# An antibody Fv against a Neisseria RelE/StbE toxin, swap by swap

The surface covered by this antibody was a mostly helical face of a RelE/StbE family addiction module toxin from Neisseria, where hydrophobic side chains lay among charged and polar ones.

Target sequence: MLPVEWKLAARLDLIEIIDYIAQENPQAAEKMKRLLDDTAERLGEMPYINRRGRVAGTREKIAHRNYIIVYRITSDKVEILNIVHSRKNYPD

Starting Fv: VH: QVQLVQSGAEVKKPGSSVKVSCKASGGTFSSESVSWVRQAPGQGLEYLGWIRPGYGFTKYNEKFKGRVTITADKSTSTAYMELSSLRSEDTAVYYCARGEETYLYRNPYFDYWGQGTMVTVSS VL: DVVMTQSPLSLPVTLGQPASISCRSSQSLEIFQGLSLIYWFQQRPGQSPRRLIYKLPVRDSGVPDRFSGSGSGTDFTLKISRVEAEDVGVYYCMQQKFGQSTFGQGTKLEIK

Predicted structure:
Amino acid sequence: MLPVEWKLAARLDLIEIIDYIAQENPQAAEKMKRLLDDTAERLGEMPYINRRGRVAGTREKIAHRNYIIVYRITSDKVEILNIVHSRKNYPD
Amino acid sequence: QVQLVQSGAEVKKPGSSVKVSCKASGGTFSSESVSWVRQAPGQGLEYLGWIRPGYGFTKYNEKFKGRVTITADKSTSTAYMELSSLRSEDTAVYYCARGEETYLYRNPYFDYWGQGTMVTVSS
Amino acid sequence: DVVMTQSPLSLPVTLGQPASISCRSSQSLEIFQGLSLIYWFQQRPGQSPRRLIYKLPVRDSGVPDRFSGSGSGTDFTLKISRVEAEDVGVYYCMQQKFGQSTFGQGTKLEIK
């Protein structure tokens, strides 16, 4: 099981998502925070199971219908690079 | 580029109301929040509230609850702030501010500011 | 109901020296792994406010790198590594939690 590290950009992505949701529904925001955090943590268990990402050297986990976790695997850890919106923010 | 152009200065009597407009150009008006902030002469910034025009959701500073109304007209890309039951301490420059849509479908707040609207409440 | 308290309220600084402005919240503003929704604004005389720091520690585009923001929990700091004449103005911190924004009182920076 590899340790999981959230890079700064991914942490900023998460708090932006949480803030957006919480302005209307704080309980839904907390559920989304837990979902995204738990999904990222589980990536350490089978990091190679998810498909390769659109950005070279990355992989993607669809964590929610609206959010994709972009990560990479190093020799000793899983690095969470970004959380992208599945329809609006995904590069390509 | 986002631009916010506010209505002109107003002089009002105590007890009346004022409605300040904020016309936005650039960006996607309905998906962005518009915030309102005021500044009395020689004083700091004071938050009034905001609106997300897409479905009209609003939030207000509790201090102004019952006196402030924030609305938006999507067809003209214009937000409005109305302050009722005016008092002399409501004399201030009133600003609108908004963010730009980000790649996360989220607007950072207070990225762009209007030029300010001076509202003077005097007898 | 978050109260933001700035200190000092007045900050005379010699040109080229560092400046530091403190902002303290009445409750923790942490959202995730040390990050908070804290903004810093600069308002020059006669102008609308200008955003300097967006969601600590992100500096806005076009803001000189001599400006930096730090802090977590309840204690936040804006630093200017070398004050320049153009930095004169009033500086405000602002928190935004659950869509409710609260400004600090402002810190007036002057060249001495």

All structures and binding effects here were computed, not measured, and may be mistaken. Numbering is sequential along each chain and follows no antibody scheme.

At the start, light-chain CDR-L1 lay over target W6, L8, R11, L12 and I15. Heavy-chain CDR-H2 met target Y20, Q23 and E24 farther along the helix, with CDR-H3 alongside. Each variant was made from and compared with the current lead, the best design up to that point.

## Heavy-chain R52L

Heavy-chain R52L gave a large predicted loss. The arginine had rested on target Y20, hydrogen-bonded to Q23 and formed a salt bridge with E24. The variant could not be placed reliably, but leucine's lack of charge and hydrogen-bonding groups was a likely cause.

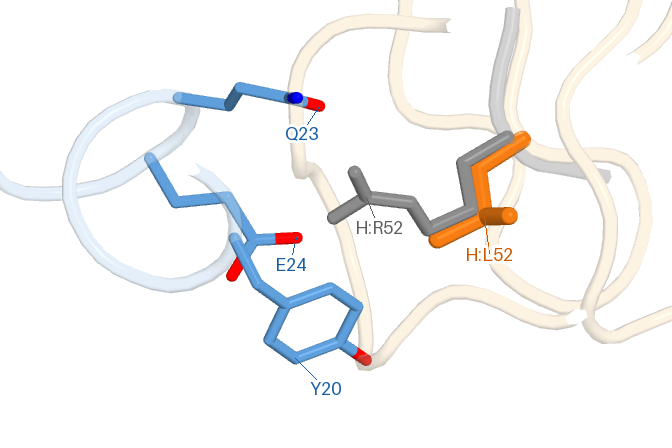
Heavy-chain R52L laid onto the earlier pose, with the old side chain gray, the new one orange and target Y20, Q23 and E24 blue. Dashes in these pictures mark polar contacts in a single prediction; the text counts only contacts that most of the models share.

## Light-chain F98N

Light-chain F98N ranked higher and became the current lead. In CDR-L3, phenylalanine had leaned on target A22, whereas asparagine lay against P26. A small polar side chain may have suited this end of the helix better than a bulky ring.

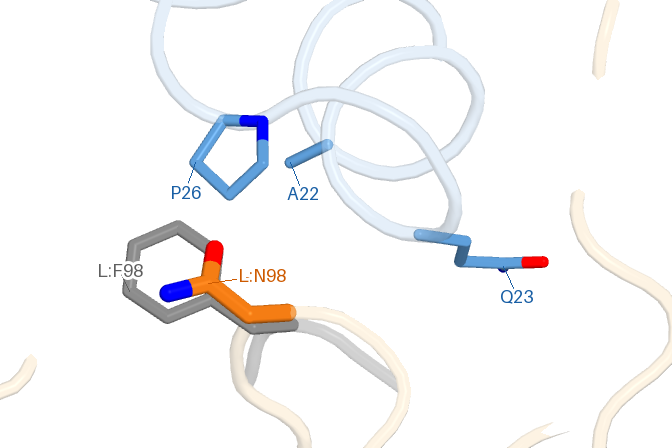
Light-chain F98N beside target A22, Q23 and P26.

## Light-chain L35Y

With light-chain L35Y, the modelled interaction became much weaker. The CDR-L1 leucine had nestled among target L8, R11, L12 and I15. No dependable pose emerged for tyrosine, whose ring was perhaps too large for that space.

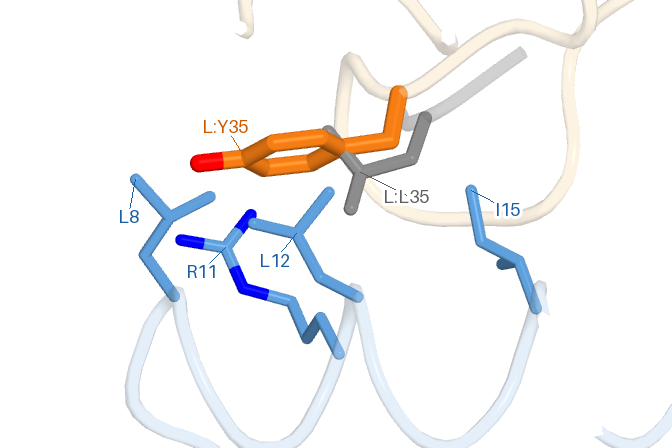
Light-chain L35Y laid onto the earlier pose, among target L8, R11, L12 and I15.

## Heavy-chain R106G

Heavy-chain R106G was expected to hurt badly. The CDR-H3 arginine had lain against target E16, and without it the complex was uncertain. Glycine removed a positive side chain beside an acidic residue and may also have loosened the loop.

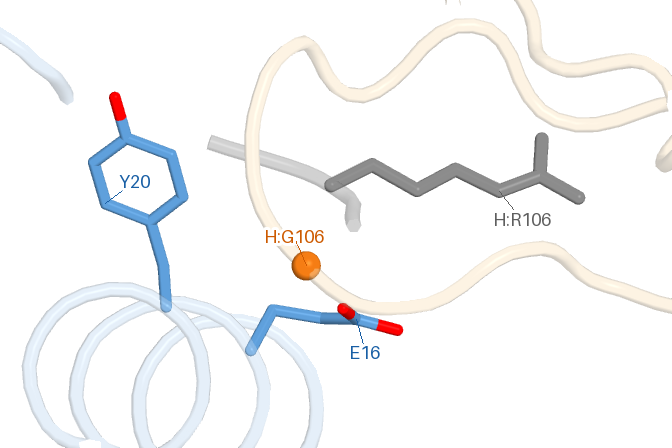
Heavy-chain R106G near target E16 and Y20.

## Light-chain N98Q

Light-chain N98Q ranked far lower, so asparagine stayed. It had touched target P26, while the glutamine variant had no trustworthy placement. Both side chains end in an amide, suggesting that short reach mattered more than polarity alone.

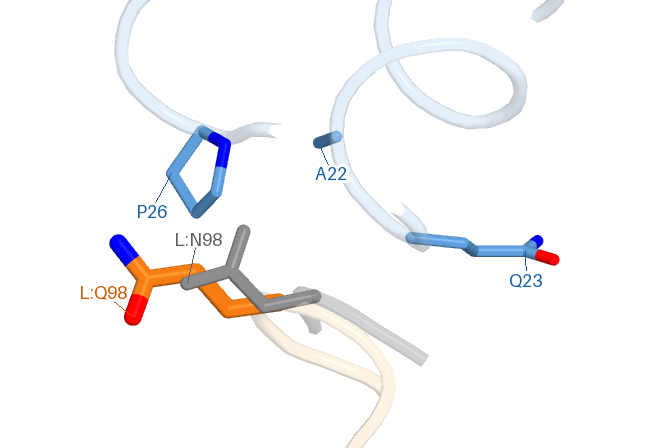
Light-chain N98Q beside target A22, Q23 and P26.

## Heavy-chain R52S

A large predicted loss followed heavy-chain R52S. The pose was unresolved, but serine, short and uncharged, could hardly reproduce arginine's contacts with target Y20, Q23 and E24. Together with the leucine result, this suggested a need for both length and positive charge.

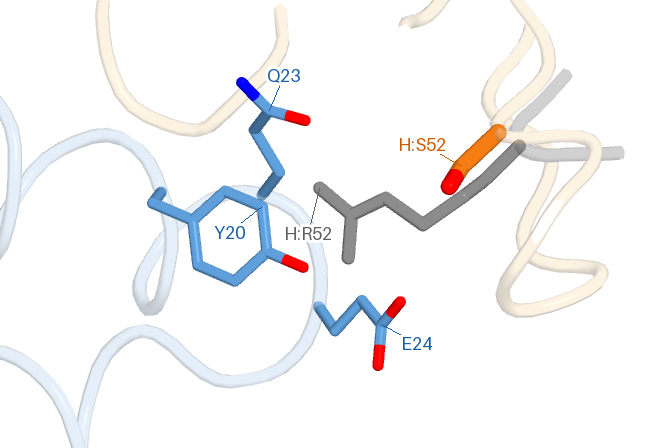
Heavy-chain R52S laid onto the earlier pose, with target Y20, Q23 and E24.

## Heavy-chain Y55R

Heavy-chain Y55R brought a large predicted gain and was carried forward. This CDR-H2 tyrosine had hydrogen-bonded to target E24 at the start but had no stable contact in the current lead. Arginine settled against E24 and formed a salt bridge, joining heavy-chain R52 at that carboxylate. The added charge pairing apparently outweighed a lost contact between light-chain V58 and target L12.

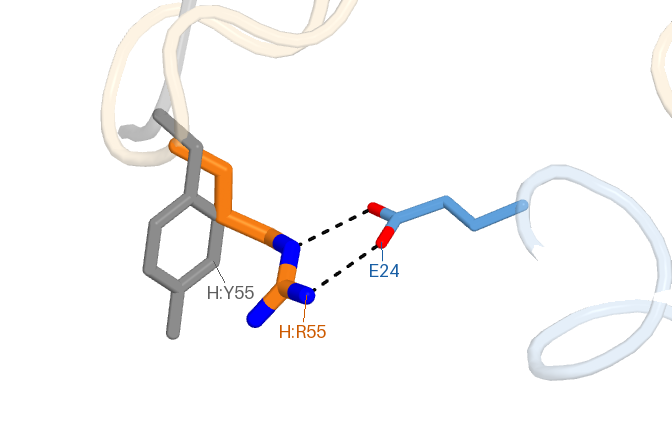
Heavy-chain Y55R next to target E24.

## Light-chain L35I

Light-chain L35I sharply weakened the modelled interaction. Isoleucine kept target L12 and I15 but lost L8 and R11, and new contacts elsewhere, including heavy-chain L104 against target I17, did not compensate. Isoleucine branches closer to the backbone than leucine does, so shape probably mattered even with size unchanged.

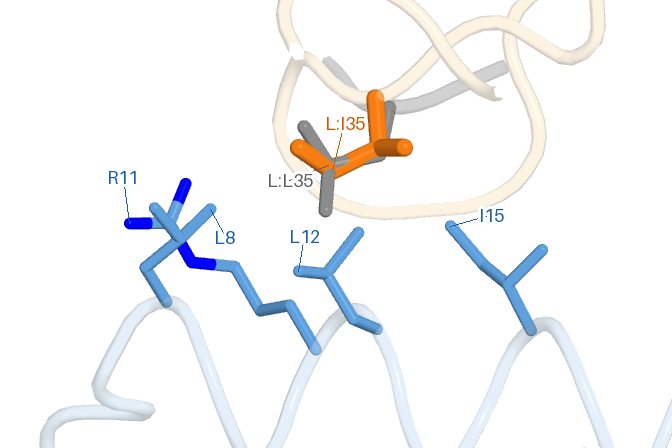
Light-chain L35I among target L8, R11, L12 and I15.

## Heavy-chain Y105G

Heavy-chain Y105G left the ranking about level, and the current lead stood. In that design the tyrosine only grazed target E16, and glycine just brushed Y20 and K88. Its neighbors gained contacts, heavy-chain L104 with target E16 and I17, and heavy-chain R106 with target Y20. Either the ring contributed little or these adjustments offset its removal.

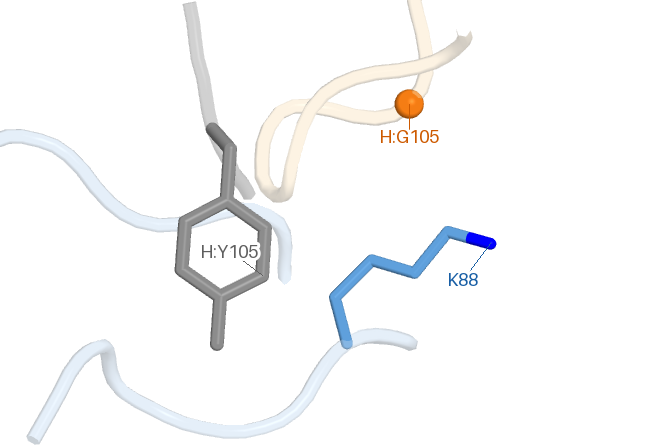
Heavy-chain Y105G near target K88, with the old binder laid onto the new pose.

## Heavy-chain F57K and light-chain L35Y

Together, heavy-chain F57K and light-chain L35Y ranked much lower. Lysine lay against target E24 as phenylalanine had, without forming a salt bridge. Tyrosine kept target L8, R11 and I15 but lost L12. Among other shifts, heavy-chain R52 traded its hydrogen bond to target Q23 for one to the Y20 backbone. The tyrosine swap had already been costly alone, so the lysine's effect remained unknown.

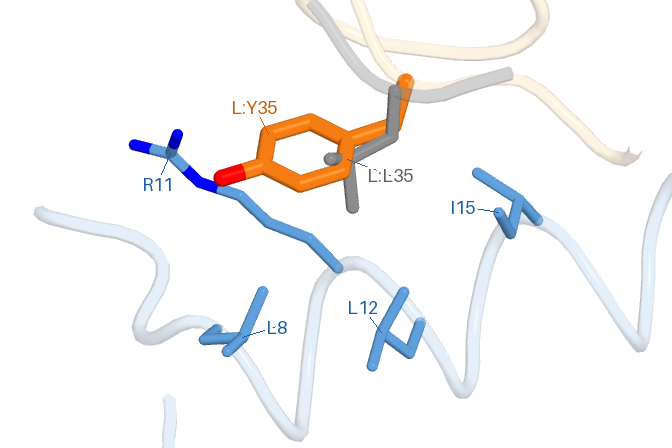
Light-chain L35Y with target L8, R11, L12 and I15.

## Heavy-chain R106G and light-chain I31R

Pairing heavy-chain R106G with light-chain I31R produced a large predicted loss. Glycine gave up what was now a faint contact with target E16. The new light-chain arginine still met target I15 and I18 and gained a salt bridge to D19, but the backbone hydrogen bond to K33 disappeared. Light-chain L37 also lost hold of target I15 and D19. Since R106G had ranked far lower by itself, I31R could not be judged separately.

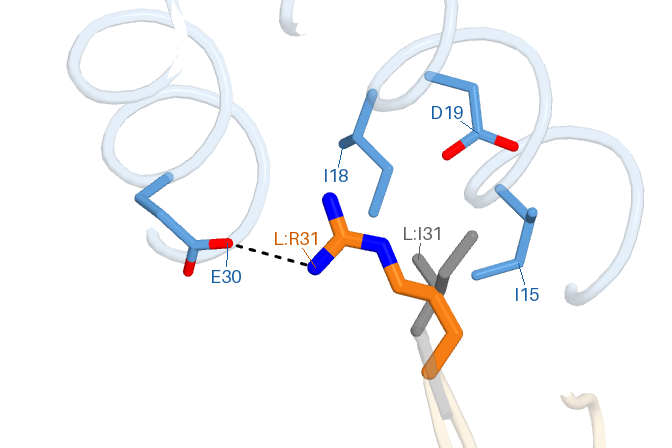
Light-chain I31R near target I15, I18, D19 and E30.

## Heavy-chain Y109H

Heavy-chain Y109H made little predicted difference and was not kept. Like tyrosine, histidine rested against target Q23 and hydrogen-bonded to it. Either polar ring seemed able to fill this CDR-H3 role.

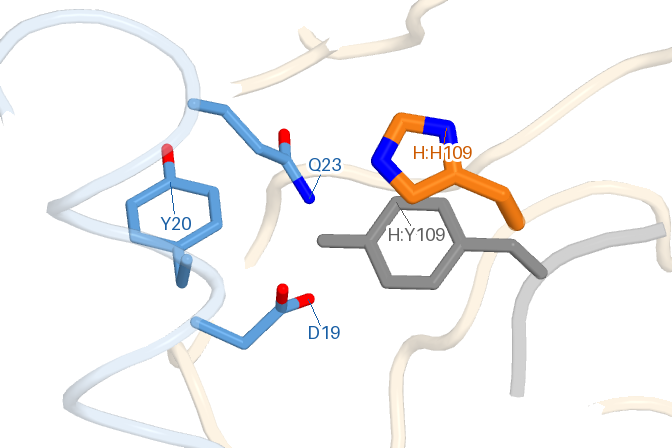
Heavy-chain Y109H beside target D19, Y20 and Q23.

## Light-chain I31F and Q33L

The modelled interaction was far weaker with light-chain I31F and Q33L. Isoleucine had covered target I15 and I18, and glutamine had covered W6 and R11, with backbone hydrogen bonds to K33 and R11 respectively. Added bulk or lost polarity might have disturbed CDR-L1, but the variant had no reliable pose and neither swap was tried alone.

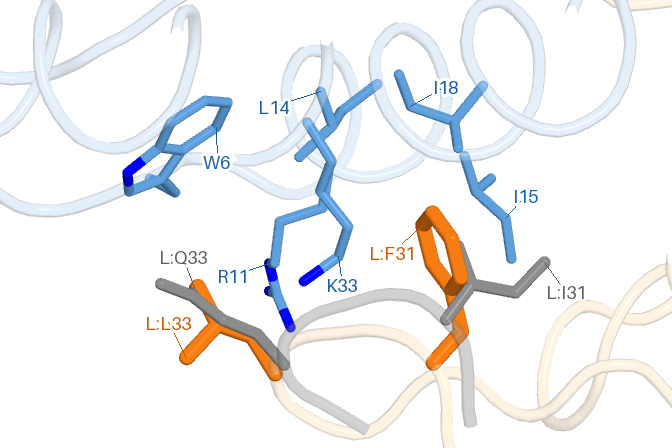
Light-chain I31F and Q33L with target W6, R11, L14, I15, I18 and K33.

## Light-chain F32A

Light-chain F32A was expected to hurt greatly. The ring had spanned target W6, R11, L14 and D37, whereas alanine reached only L14 and K33. Nearby, light-chain I31 lost its backbone hydrogen bond to target K33, and light-chain L35 lost target L8. Phenylalanine probably both filled space and steadied the surrounding loop.

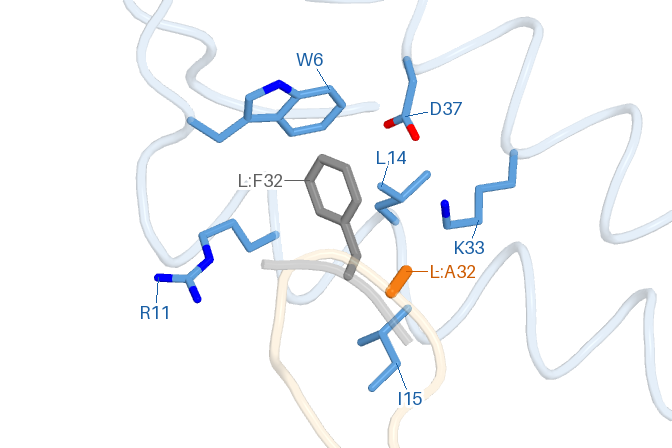
Light-chain F32A among target W6, R11, L14, I15, K33 and D37.

## Light-chain L35D

Light-chain L35D ranked about even with the current lead, which kept its leucine. Aspartate lost target L8 and L12 but stayed against R11 and I15, forming a salt bridge with R11. Light-chain P57 picked up target L8, while light-chain Q33 lost its backbone hydrogen bond to target R11. Charge pairing plausibly repaid the lost hydrophobic contact, a trade unavailable to isoleucine or tyrosine.

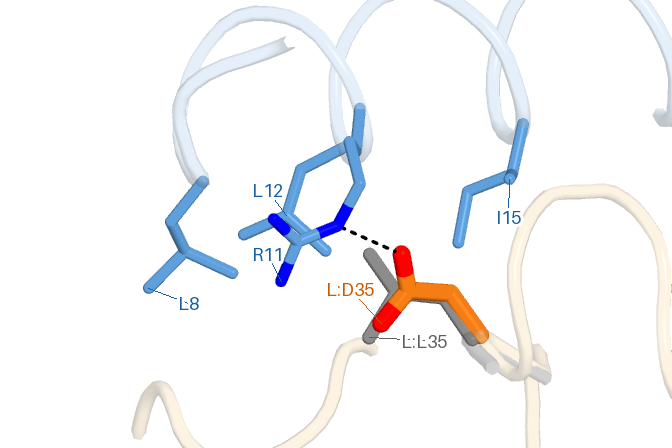
Light-chain L35D among target L8, R11, L12 and I15.

## Heavy-chain Y105G and light-chain P57I

Combining heavy-chain Y105G with light-chain P57I strengthened the modelled interaction, and both were carried forward. Glycine replaced a glancing contact with target E16 with a backbone hydrogen bond. In CDR-L2, isoleucine sat against target L8, which proline had scarcely reached. Light-chain V58 regained target L12, although light-chain K55 lost it and light-chain L37 lost target I15. Y105G alone had been neutral in the same background, so the gain probably came from the isoleucine, by itself or in concert with glycine.

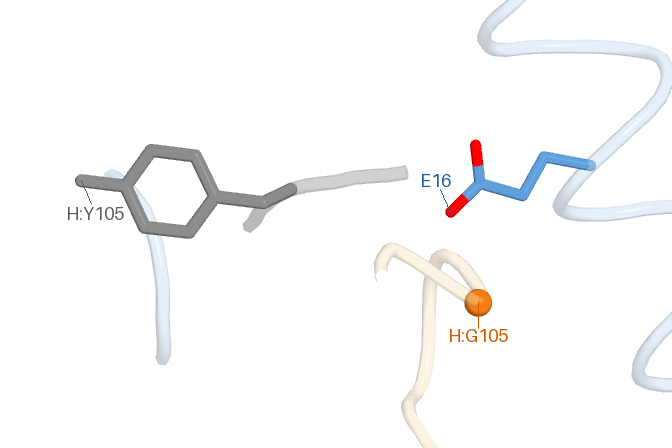
Heavy-chain Y105G beside target E16, with the old binder laid onto the new pose.

## Heavy-chain G105Y and R106K

Heavy-chain G105Y with R106K gave no clear predicted change, and neither was adopted. The restored tyrosine exchanged the backbone hydrogen bond to target E16 for contacts with D13 and V84. Lysine preserved arginine's backbone hydrogen bond to target E16 without its close approach to the like-charged K88. This suggested a tolerant position 105 and a position 106 open to either long, positive side chain, though opposing effects could have cancelled.

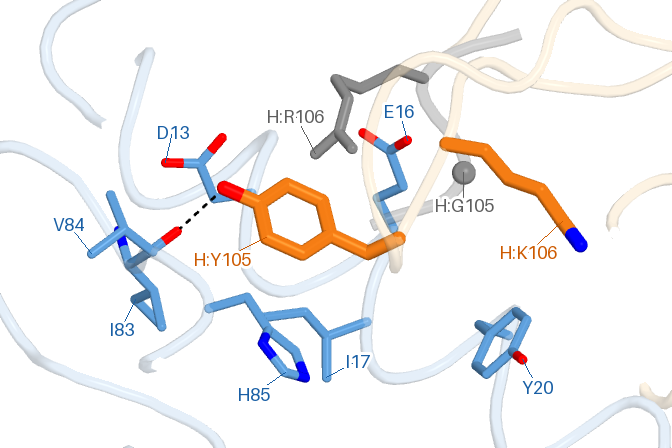
Heavy-chain G105Y and R106K with target D13, E16, I17, Y20, I83, V84 and H85.

## Light-chain Q33D

Light-chain Q33D ranked lower. Aspartate retained the contact and backbone hydrogen bond with target R11, but it lost W6 and formed no salt bridge. Light-chain L35 also slipped off target L8. Glutamine's extra length seemed more useful here than a negative charge.

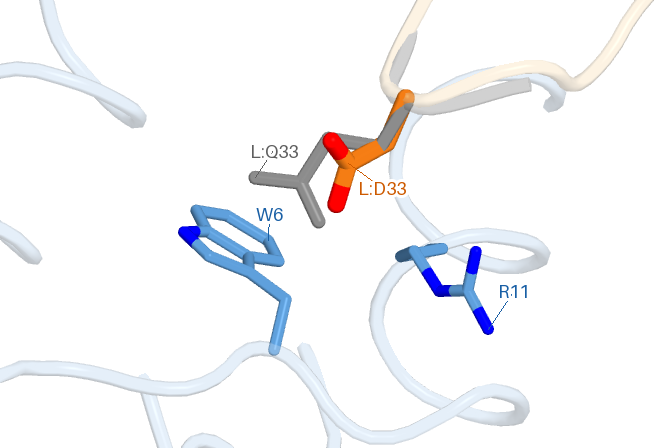
Light-chain Q33D beside target W6 and R11.

## What the predictions favored

The best design overall carried heavy-chain Y55R and Y105G with light-chain P57I and F98N. It ranked far above the start, and its interface was predicted with confidence.

Final Fv: VH: QVQLVQSGAEVKKPGSSVKVSCKASGGTFSSESVSWVRQAPGQGLEYLGWIRPGRGFTKYNEKFKGRVTITADKSTSTAYMELSSLRSEDTAVYYCARGEETYLGRNPYFDYWGQGTMVTVSS VL: DVVMTQSPLSLPVTLGQPASISCRSSQSLEIFQGLSLIYWFQQRPGQSPRRLIYKLIVRDSGVPDRFSGSGSGTDFTLKISRVEAEDVGVYYCMQQKNGQSTFGQGTKLEIK

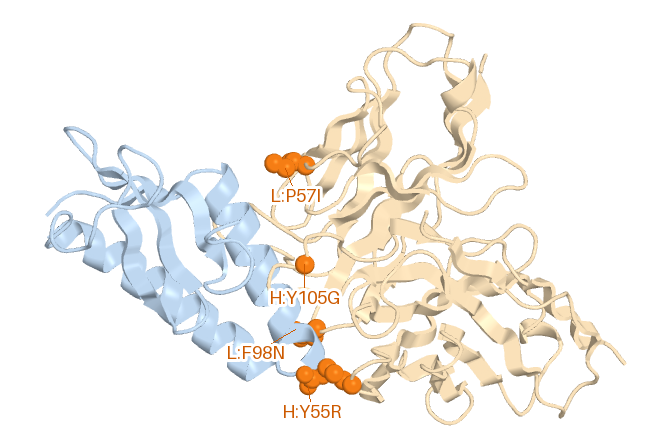
The whole final complex, with the target pale blue, the binder pale orange and side chains that differ from the start as orange spheres.

Around target Q23 and E24, the predictions favored long, positive side chains and hydrogen-bond partners. Arginines at heavy-chain 52 and 55 paired with target E24, and either tyrosine or histidine at heavy-chain 109 served target Q23. Nearby, light-chain 98 did better with a short asparagine than with glutamine or phenylalanine. Beside target E16, heavy-chain 105 accepted tyrosine or glycine, while heavy-chain 106 appeared to need arginine or possibly lysine.

Over the more hydrophobic patch from target W6 to I18, the predictions favored closely fitted light-chain shapes: an aromatic ring at 32, glutamine at 33 and probably isoleucine at 57. Light-chain 35 suited leucine, or an aspartate paired with target R11. Isoleucine remained the supported choice at light-chain 31, though alternatives were tried only alongside other swaps.

The changes to avoid, by these predictions, were removing the arginine at heavy-chain 52, placing glycine at heavy-chain 106, shrinking light-chain 32 or 33, lengthening the amide at light-chain 98, and putting a bulky ring or a beta-branched side chain at light-chain 35.